Minibinder design against a Weissella confusa helix-turn-helix regulator

The target is a helix-turn-helix transcriptional regulator from Weissella confusa, or possibly one domain of it.

Target sequence: MGLRELRKARRLTQRQVADRLGIPQNTLSRYESGKRNAVDFAHVYKLSKFYNVAPGEINPKYSDLEGK

Starting minibinder, 77 residues: SVVEWLREPDISMDEYFEAAGRILWRLMRRVSGSVEISEEEMAERVRRLYEITGYSEREFKRQIAGLAQALIEDAEQ

Modelled complex:
Amino acid sequence: MGLRELRKARRLTQRQVADRLGIPQNTLSRYESGKRNAVDFAHVYKLSKFYNVAPGEINPKYSDLEGK
Amino acid sequence: SVVEWLREPDISMDEYFEAAGRILWRLMRRVSGSVEISEEEMAERVRRLYEITGYSEREFKRQIAGLAQALIEDAEQ
Repeated sequence: MGLRELRKARRLTQRQVADRLGIPQNTLSRYESGKRNAVDFAHVYKLSKFYNVAPGEINPKYSDLEGK
Repeated sequence: SVVEWLREPDISMDEYFEAAGRILWRLMRRVSGSVEISEEEMAERVRRLYEITGYSEREFKRQIAGLAQALIEDAEQ
């Protein structure tokens, strides 16, 4: 499940998530669209905690690791 | 501060993984009350993150410092 799908499942806008987590909205947009594949570690932590999912669901690069 | 130190410590990367693992473990315990893995396993996961992401040493340290800052902010709530 991708970041956009996680957000839409909770019926939130990009602005709502960005404002809540202190992540710039354009940065969140780039993560969701795949234009920026390298998700900052702080943002993986915040998004993983917010959506209550393992880090591998935020960034597939972490799929082979147990969560932090 | 611990965050400033994490950005540019004068130590080897092997020593860095151990120190950062300890710091992150302790911060996670402050945030969550308990941490299911040992400090040593946390250090191993920090090392694995470095290997997987392919960041330069400098950029990796900046990323770890940013993560530590986010944990500190959560612990202070």

The site is mostly helical, with the target's aromatic F41, Y45 and Y62 and aliphatic L65 lying among charged residues such as D40, K49 and K61. The starting binder meets it with helices 3 and 4. All structures are computed rather than measured, and each shift in binding reflects how a model rates that variant's predicted interface. Every change is made to the binder, on the best design so far, called the baseline.

1. G66->V is predicted to be deleterious. At this helix 4 position, glycine and valine both only graze target A42. Binder I52 gains contact with target Y62, so the contacts do not explain the decline.

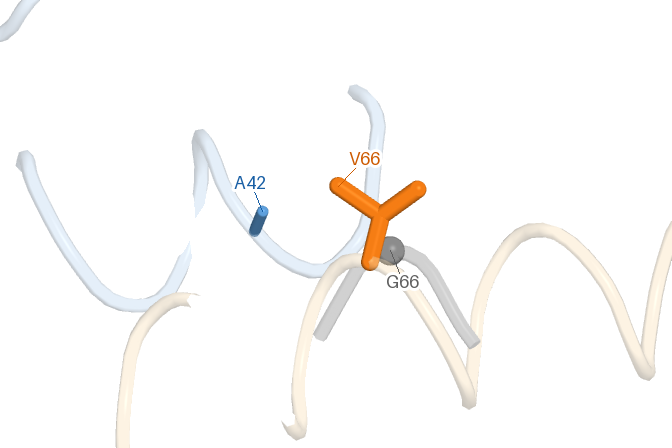
G66->V beside target A42, with the old side chain gray, the new one orange and target residues blue. Dashes in these pictures mark polar contacts in a single prediction; the discussion ignores those that don't recur across predictions.

2. With T53->S + Y55->W + Q63->R + A70->S, predicted binding is much weaker. In the baseline, binder T53, Y55 and Q63 lie against target F41, and Q63 hydrogen bonds to target D40 and the F41 backbone. The variant cannot be placed reliably. Arginine may fail to reproduce glutamine's bonding geometry, though no change is isolated.

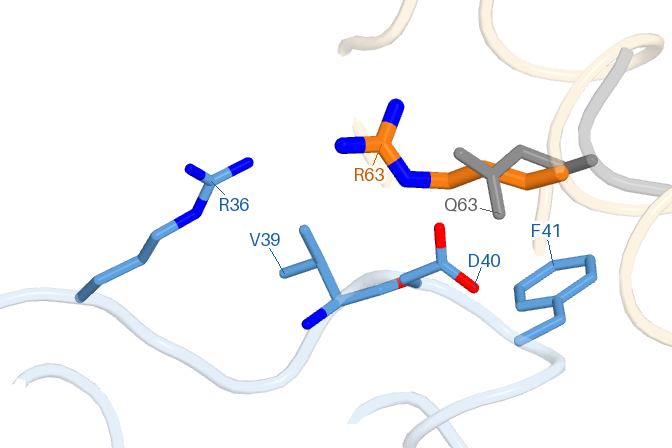
Q63->R with target R36, V39, D40 and F41.

3. I52->M + T53->E + F60->Q + L71->I is predicted to be strongly deleterious. Binder positions 53 and 60 turn charged or polar and leave target F41, and the binder shifts, losing Q63's bond to target D40. The new E53 forms a salt bridge with target K61, apparently a poor exchange for covering an aromatic ring.

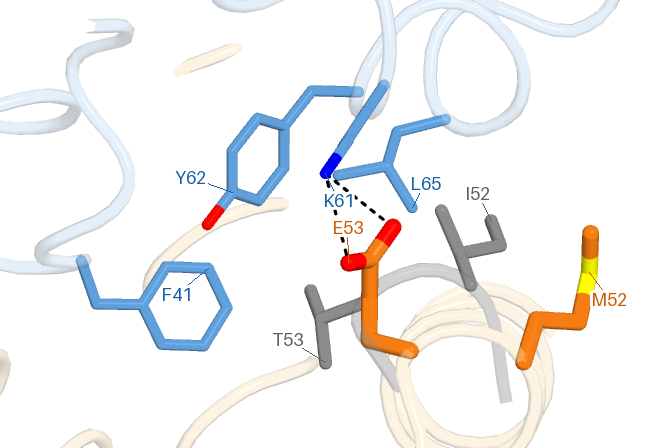
T53->E and I52->M with target F41, K61, Y62 and L65.

4. Predicted binding is far weaker for T53->Q + F60->D + A70->T + L71->Y. In a shifted pose, binder Q53 meets target V39 instead of F41, and binder T70 reaches target K46. On helix 4, D60 and Y71 lose hold of target F41 and Y45 respectively, which suggests a cost in hydrophobic packing.

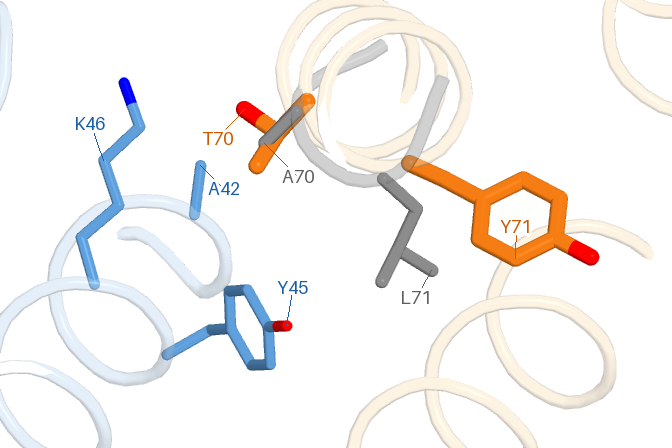
A70->T and L71->Y with target A42, Y45 and K46.

5. V31->I is predicted to be neutral and is not kept. This helix 2 valine brushes target Y45 and K49, while isoleucine brushes only Y45. A conservative change at so light a contact plausibly matters little.

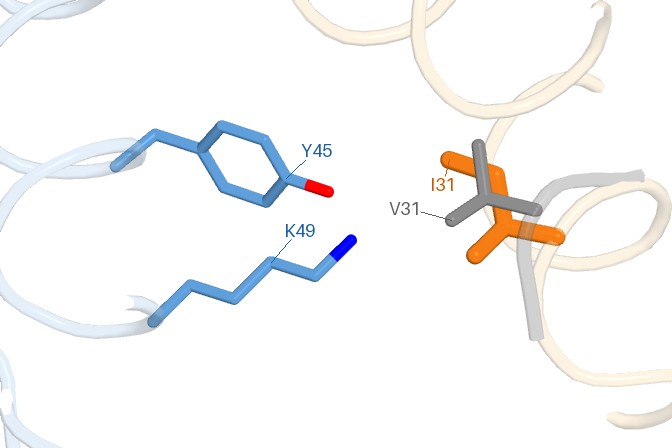
V31->I with target Y45 and K49.

6. L49->E makes predicted binding much weaker. The helix 3 leucine nestles among target F41, Y62 and L65, and with glutamate no dependable complex emerges. The likely cause is the cost of stripping water from a carboxylate to fit it into a hydrophobic patch.

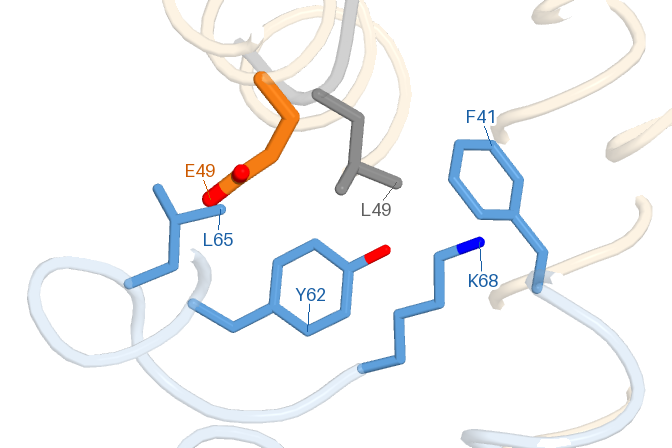
L49->E laid onto the baseline pose, with target F41, Y62, L65 and K68.

7. R45->K leaves predicted binding about the same, so arginine stays. From helix 3, arginine skims target E66, G67 and K68, whereas lysine hydrogen bonds to the E66 backbone. The charge is conserved, and a bond near the target's chain end may add little.

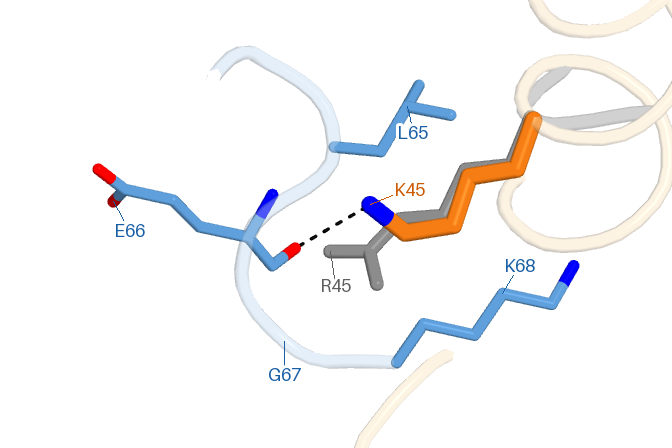
R45->K with target L65, E66, G67 and K68.

8. L24->K + L49->V + T53->V + F60->I is predicted to be highly deleterious. Binder L49, T53 and F60 all contact target F41 in the baseline, and the variant's placement is uncertain. Beta-branched replacements may fit the ring poorly despite being hydrophobic, or the new charge on helix 2 may interfere.

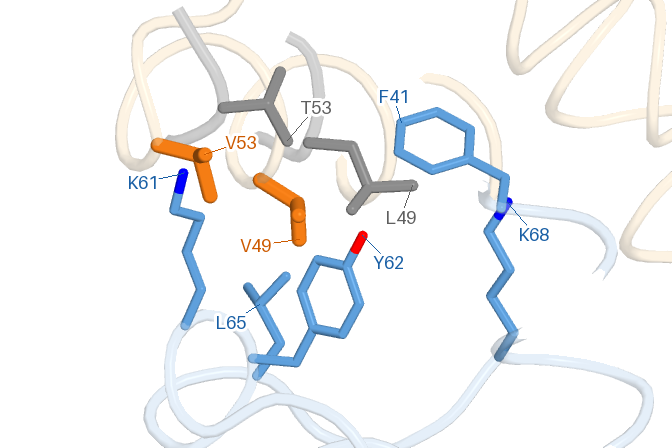
L49->V and T53->V laid onto the baseline pose, with target F41, K61, Y62, L65 and K68.

9. For T53->V + Y55->F + L67->V + L71->V, predicted binding is weaker. The new residues at 53, 55 and 67 still meet target F41, and those at 67 and 71 still meet target Y45. Binder Q63, however, loses its hydrogen bond to target D40. Retained hydrophobic packing may limit the damage without making up for that bond.

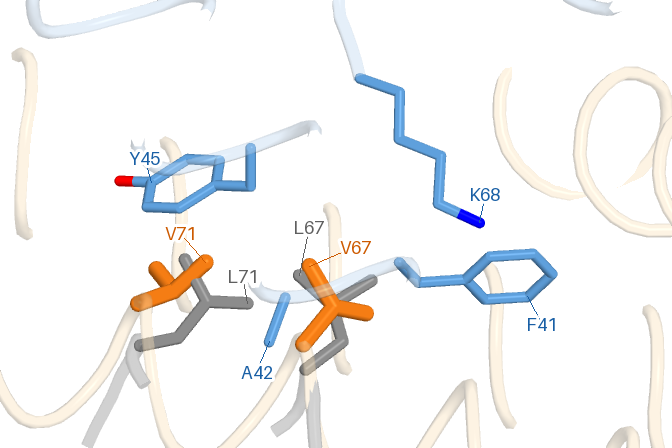
L67->V and L71->V with target F41, A42, Y45 and K68.

10. V31->A + R45->A + R48->K + L67->F gives far weaker predicted binding. Binder F67 spans target F41 and Y45 as leucine does, and binder K48 reaches target L65, but A31 loses contact and the pose moves. A rigid ring at 67 may force that adjustment, although the accompanying changes could also be responsible.

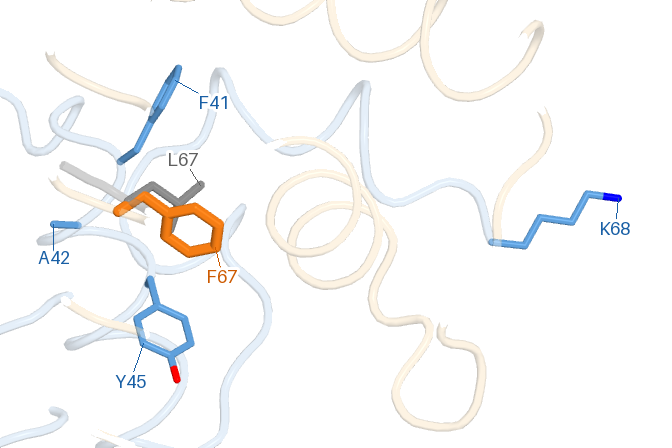
L67->F with target F41, A42, Y45 and K68.

11. R45->F + I52->M + F60->V + I64->E is predicted to be severely deleterious. Binder F60 and I64 normally rest on target F41 from helix 4, and this design finds no convincing arrangement. Shrinking one and charging the other probably disrupts that cluster, with the helix 3 changes playing an unknown part.

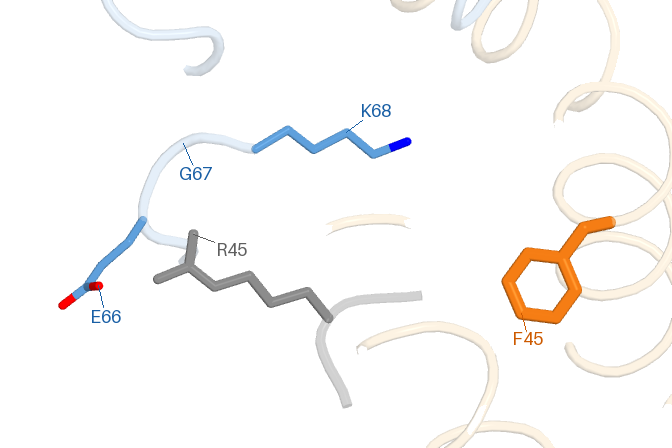
R45->F laid onto the baseline pose, with target E66, G67 and K68.

12. L24->F is predicted to be beneficial, and this design becomes the baseline. The helix 2 leucine only grazes target K68, and phenylalanine has no consistent partner on the target. Binder I52 also loosens from target K61, so the contacts leave the gain unexplained.

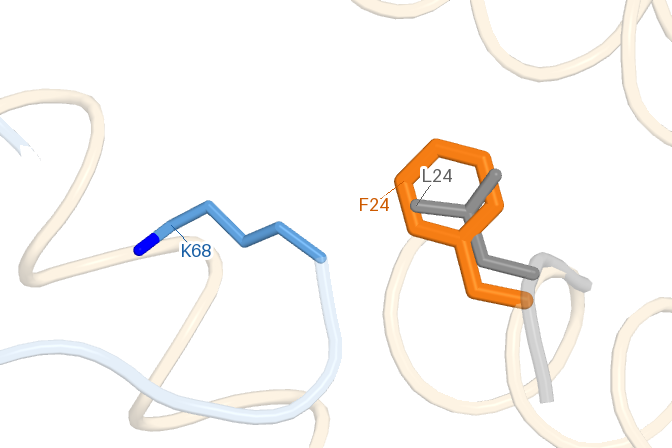
L24->F with target K68.

13. With I52->D, predicted binding is much weaker. The helix 3 isoleucine lightly touches target K61, Y62 and L65, while aspartate only brushes K61, forming no salt bridge. Binder F24 gains target F41 and L65, but binder T53 leaves F41 and binder R45 loses its bond to the target E66 backbone. A carboxylate seems poorly suited to the rim of this hydrophobic patch.

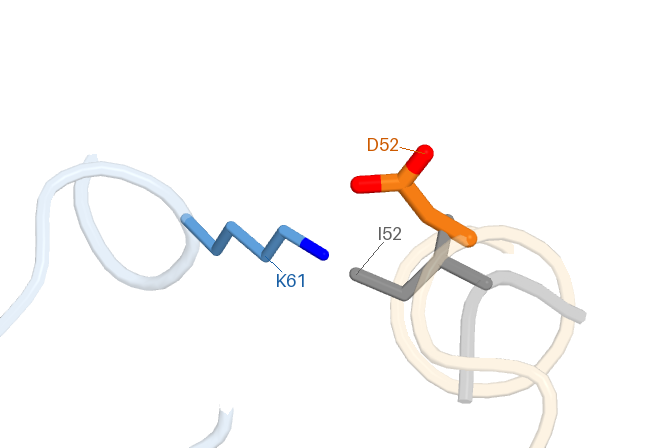
I52->D with target K61, the old binder laid onto the new pose.

14. R48->K + I52->A + Y55->F + I64->T is predicted to be strongly deleterious. Binder K48 and A52 make no lasting contact, and T64 scarcely reaches target F41, though the loop residue F55 stays on it. The pose shifts, bringing binder F24 against target F41, Y62 and L65 while binder L49 and T53 leave F41. Which change causes the decline is unresolved.

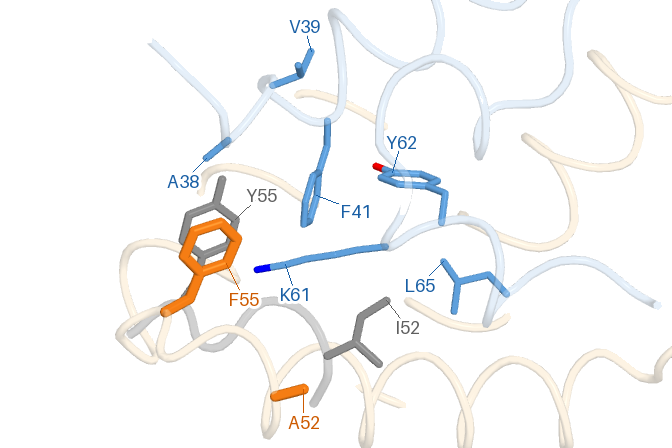
Y55->F and I52->A with target A38, V39, F41, K61, Y62 and L65.

15. Predicted binding is weaker with M28->I. The helix 2 methionine has no stable target contact, whereas isoleucine meets target P55, L65 and E66. Binder E36 gains a backbone hydrogen bond with target G67, and binder R45 switches from the backbone of target E66 to that of D64. The added contacts do not account for the result.

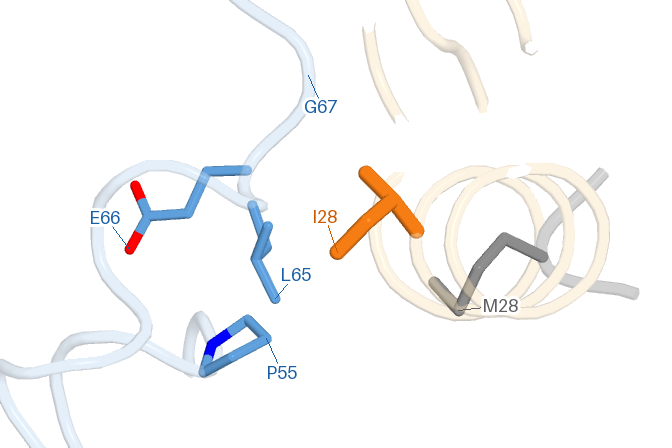
M28->I with target P55, L65, E66 and G67, the old binder laid onto the new pose.

16. T53->P + Q63->K + I64->D + L67->Y is predicted to be highly deleterious. The binder docks differently, and none of these positions retains target F41. Binder K63 loses glutamine's hydrogen bonds, and the new aspartate sits near target D40. Charge repulsion and a proline in helix 3 may both add to the loss.

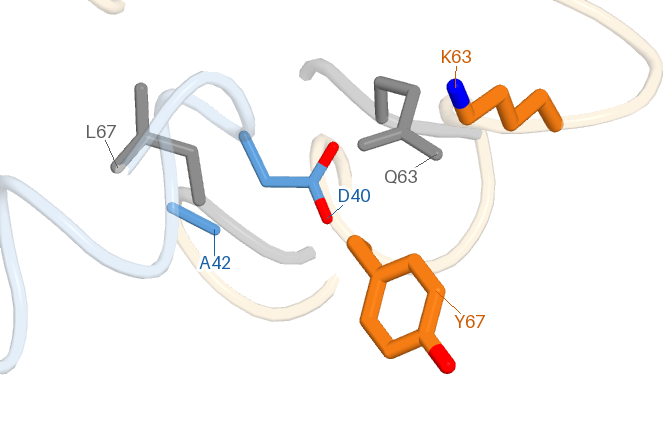
L67->Y and Q63->K with target D40 and A42, the old binder laid onto the new pose.

17. R45->Q + L49->Q + Q63->N + L71->M yields much weaker predicted binding. As the pose shifts, binder position 45 loses the baseline's salt bridge to target E66, Q49 retains only target Y62, and M71 hardly reaches target Y45. Binder N63 still bonds to target D40 but not to the F41 backbone, perhaps because asparagine is too short to do both.

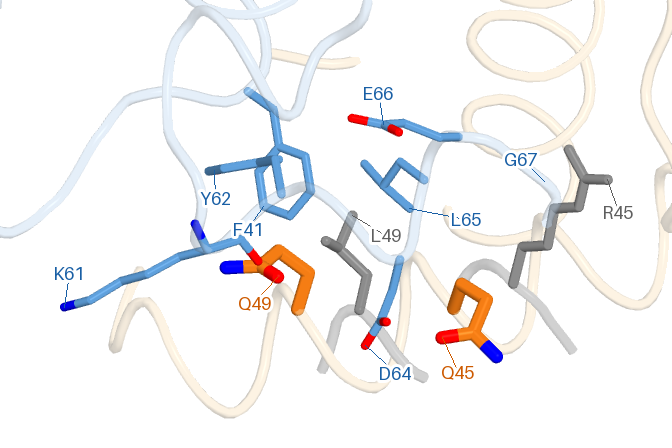
L49->Q and R45->Q with target residues including F41, Y62, D64 and E66.

18. With Y16->F + R30->L + I52->A + I64->T, predicted binding is stronger, and all the changes are kept. On helix 2, position 16 stays off the interface, while L30 lies against target Y45, where arginine has no steady contact. Binder A52 meets target K61, T64 loosens from target F41, and F24 settles on target F41, Y62 and L65 as L49 and T53 leave F41. Design 14 shares I52->A, I64->T and these F24 contacts, so they cannot alone explain the gain. Leucine against the tyrosine ring is a plausible contributor, but is never tested alone.

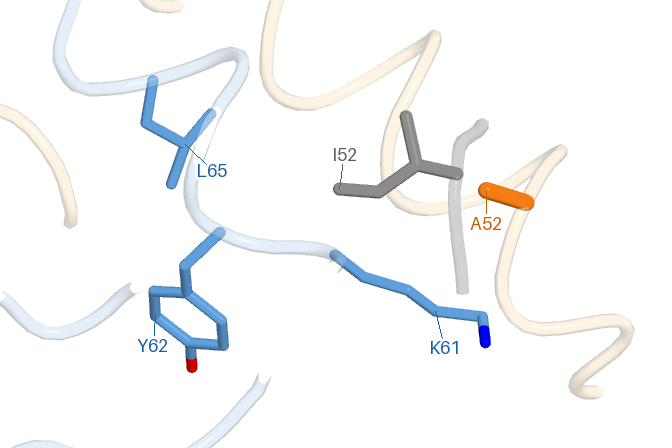
I52->A with target K61, Y62 and L65.

Design 18 is the best overall, carrying Y16->F + L24->F + R30->L + I52->A + I64->T. Its interface is modelled confidently, and its predicted binding is far stronger than that of the start.

Final sequence: SVVEWLREPDISMDEFFEAAGRIFWRLMRLVSGSVEISEEEMAERVRRLYEATGYSEREFKRQTAGLAQALIEDAEQ

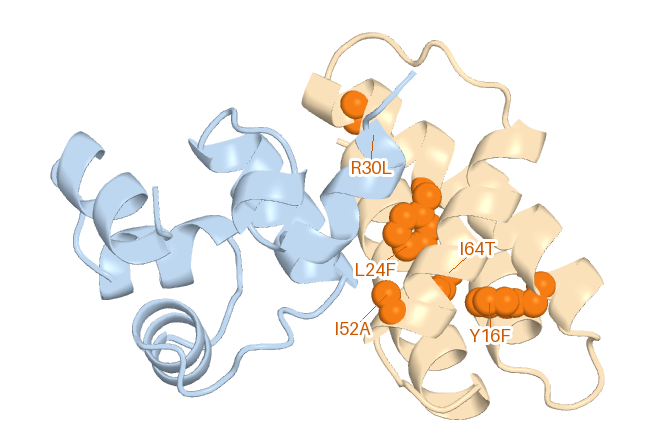
The final complex, with the target pale blue, the binder pale orange and side chains that differ from the start as orange spheres.

The predictions favor hydrophobic cover for target F41 and Y45, supplied by helix 2 as well as helix 4 and its preceding loop. Binder F24, Y55, F60 and L67 surround F41 with large aromatic or aliphatic side chains, with F24 extending to target Y62 and L65. The binder's aliphatic L27, L30, V31, L67 and L71 cover Y45.

Around this core, they favor well-placed polar groups. Binder Q63 bonds to target D40 and the F41 backbone, and binder D74, never varied, engages target Y45 and K49. Binder R45 bonds to the target's C-terminal backbone, and R48 pairs with target D64.

They disfavor acidic residues at binder positions 49 and 52, each shown by a single change. Combined changes also argue, less directly, against replacing binder F60, Q63, L67 or L71, or putting an acid at 64. Extra contacts alone do not ensure stronger predicted binding.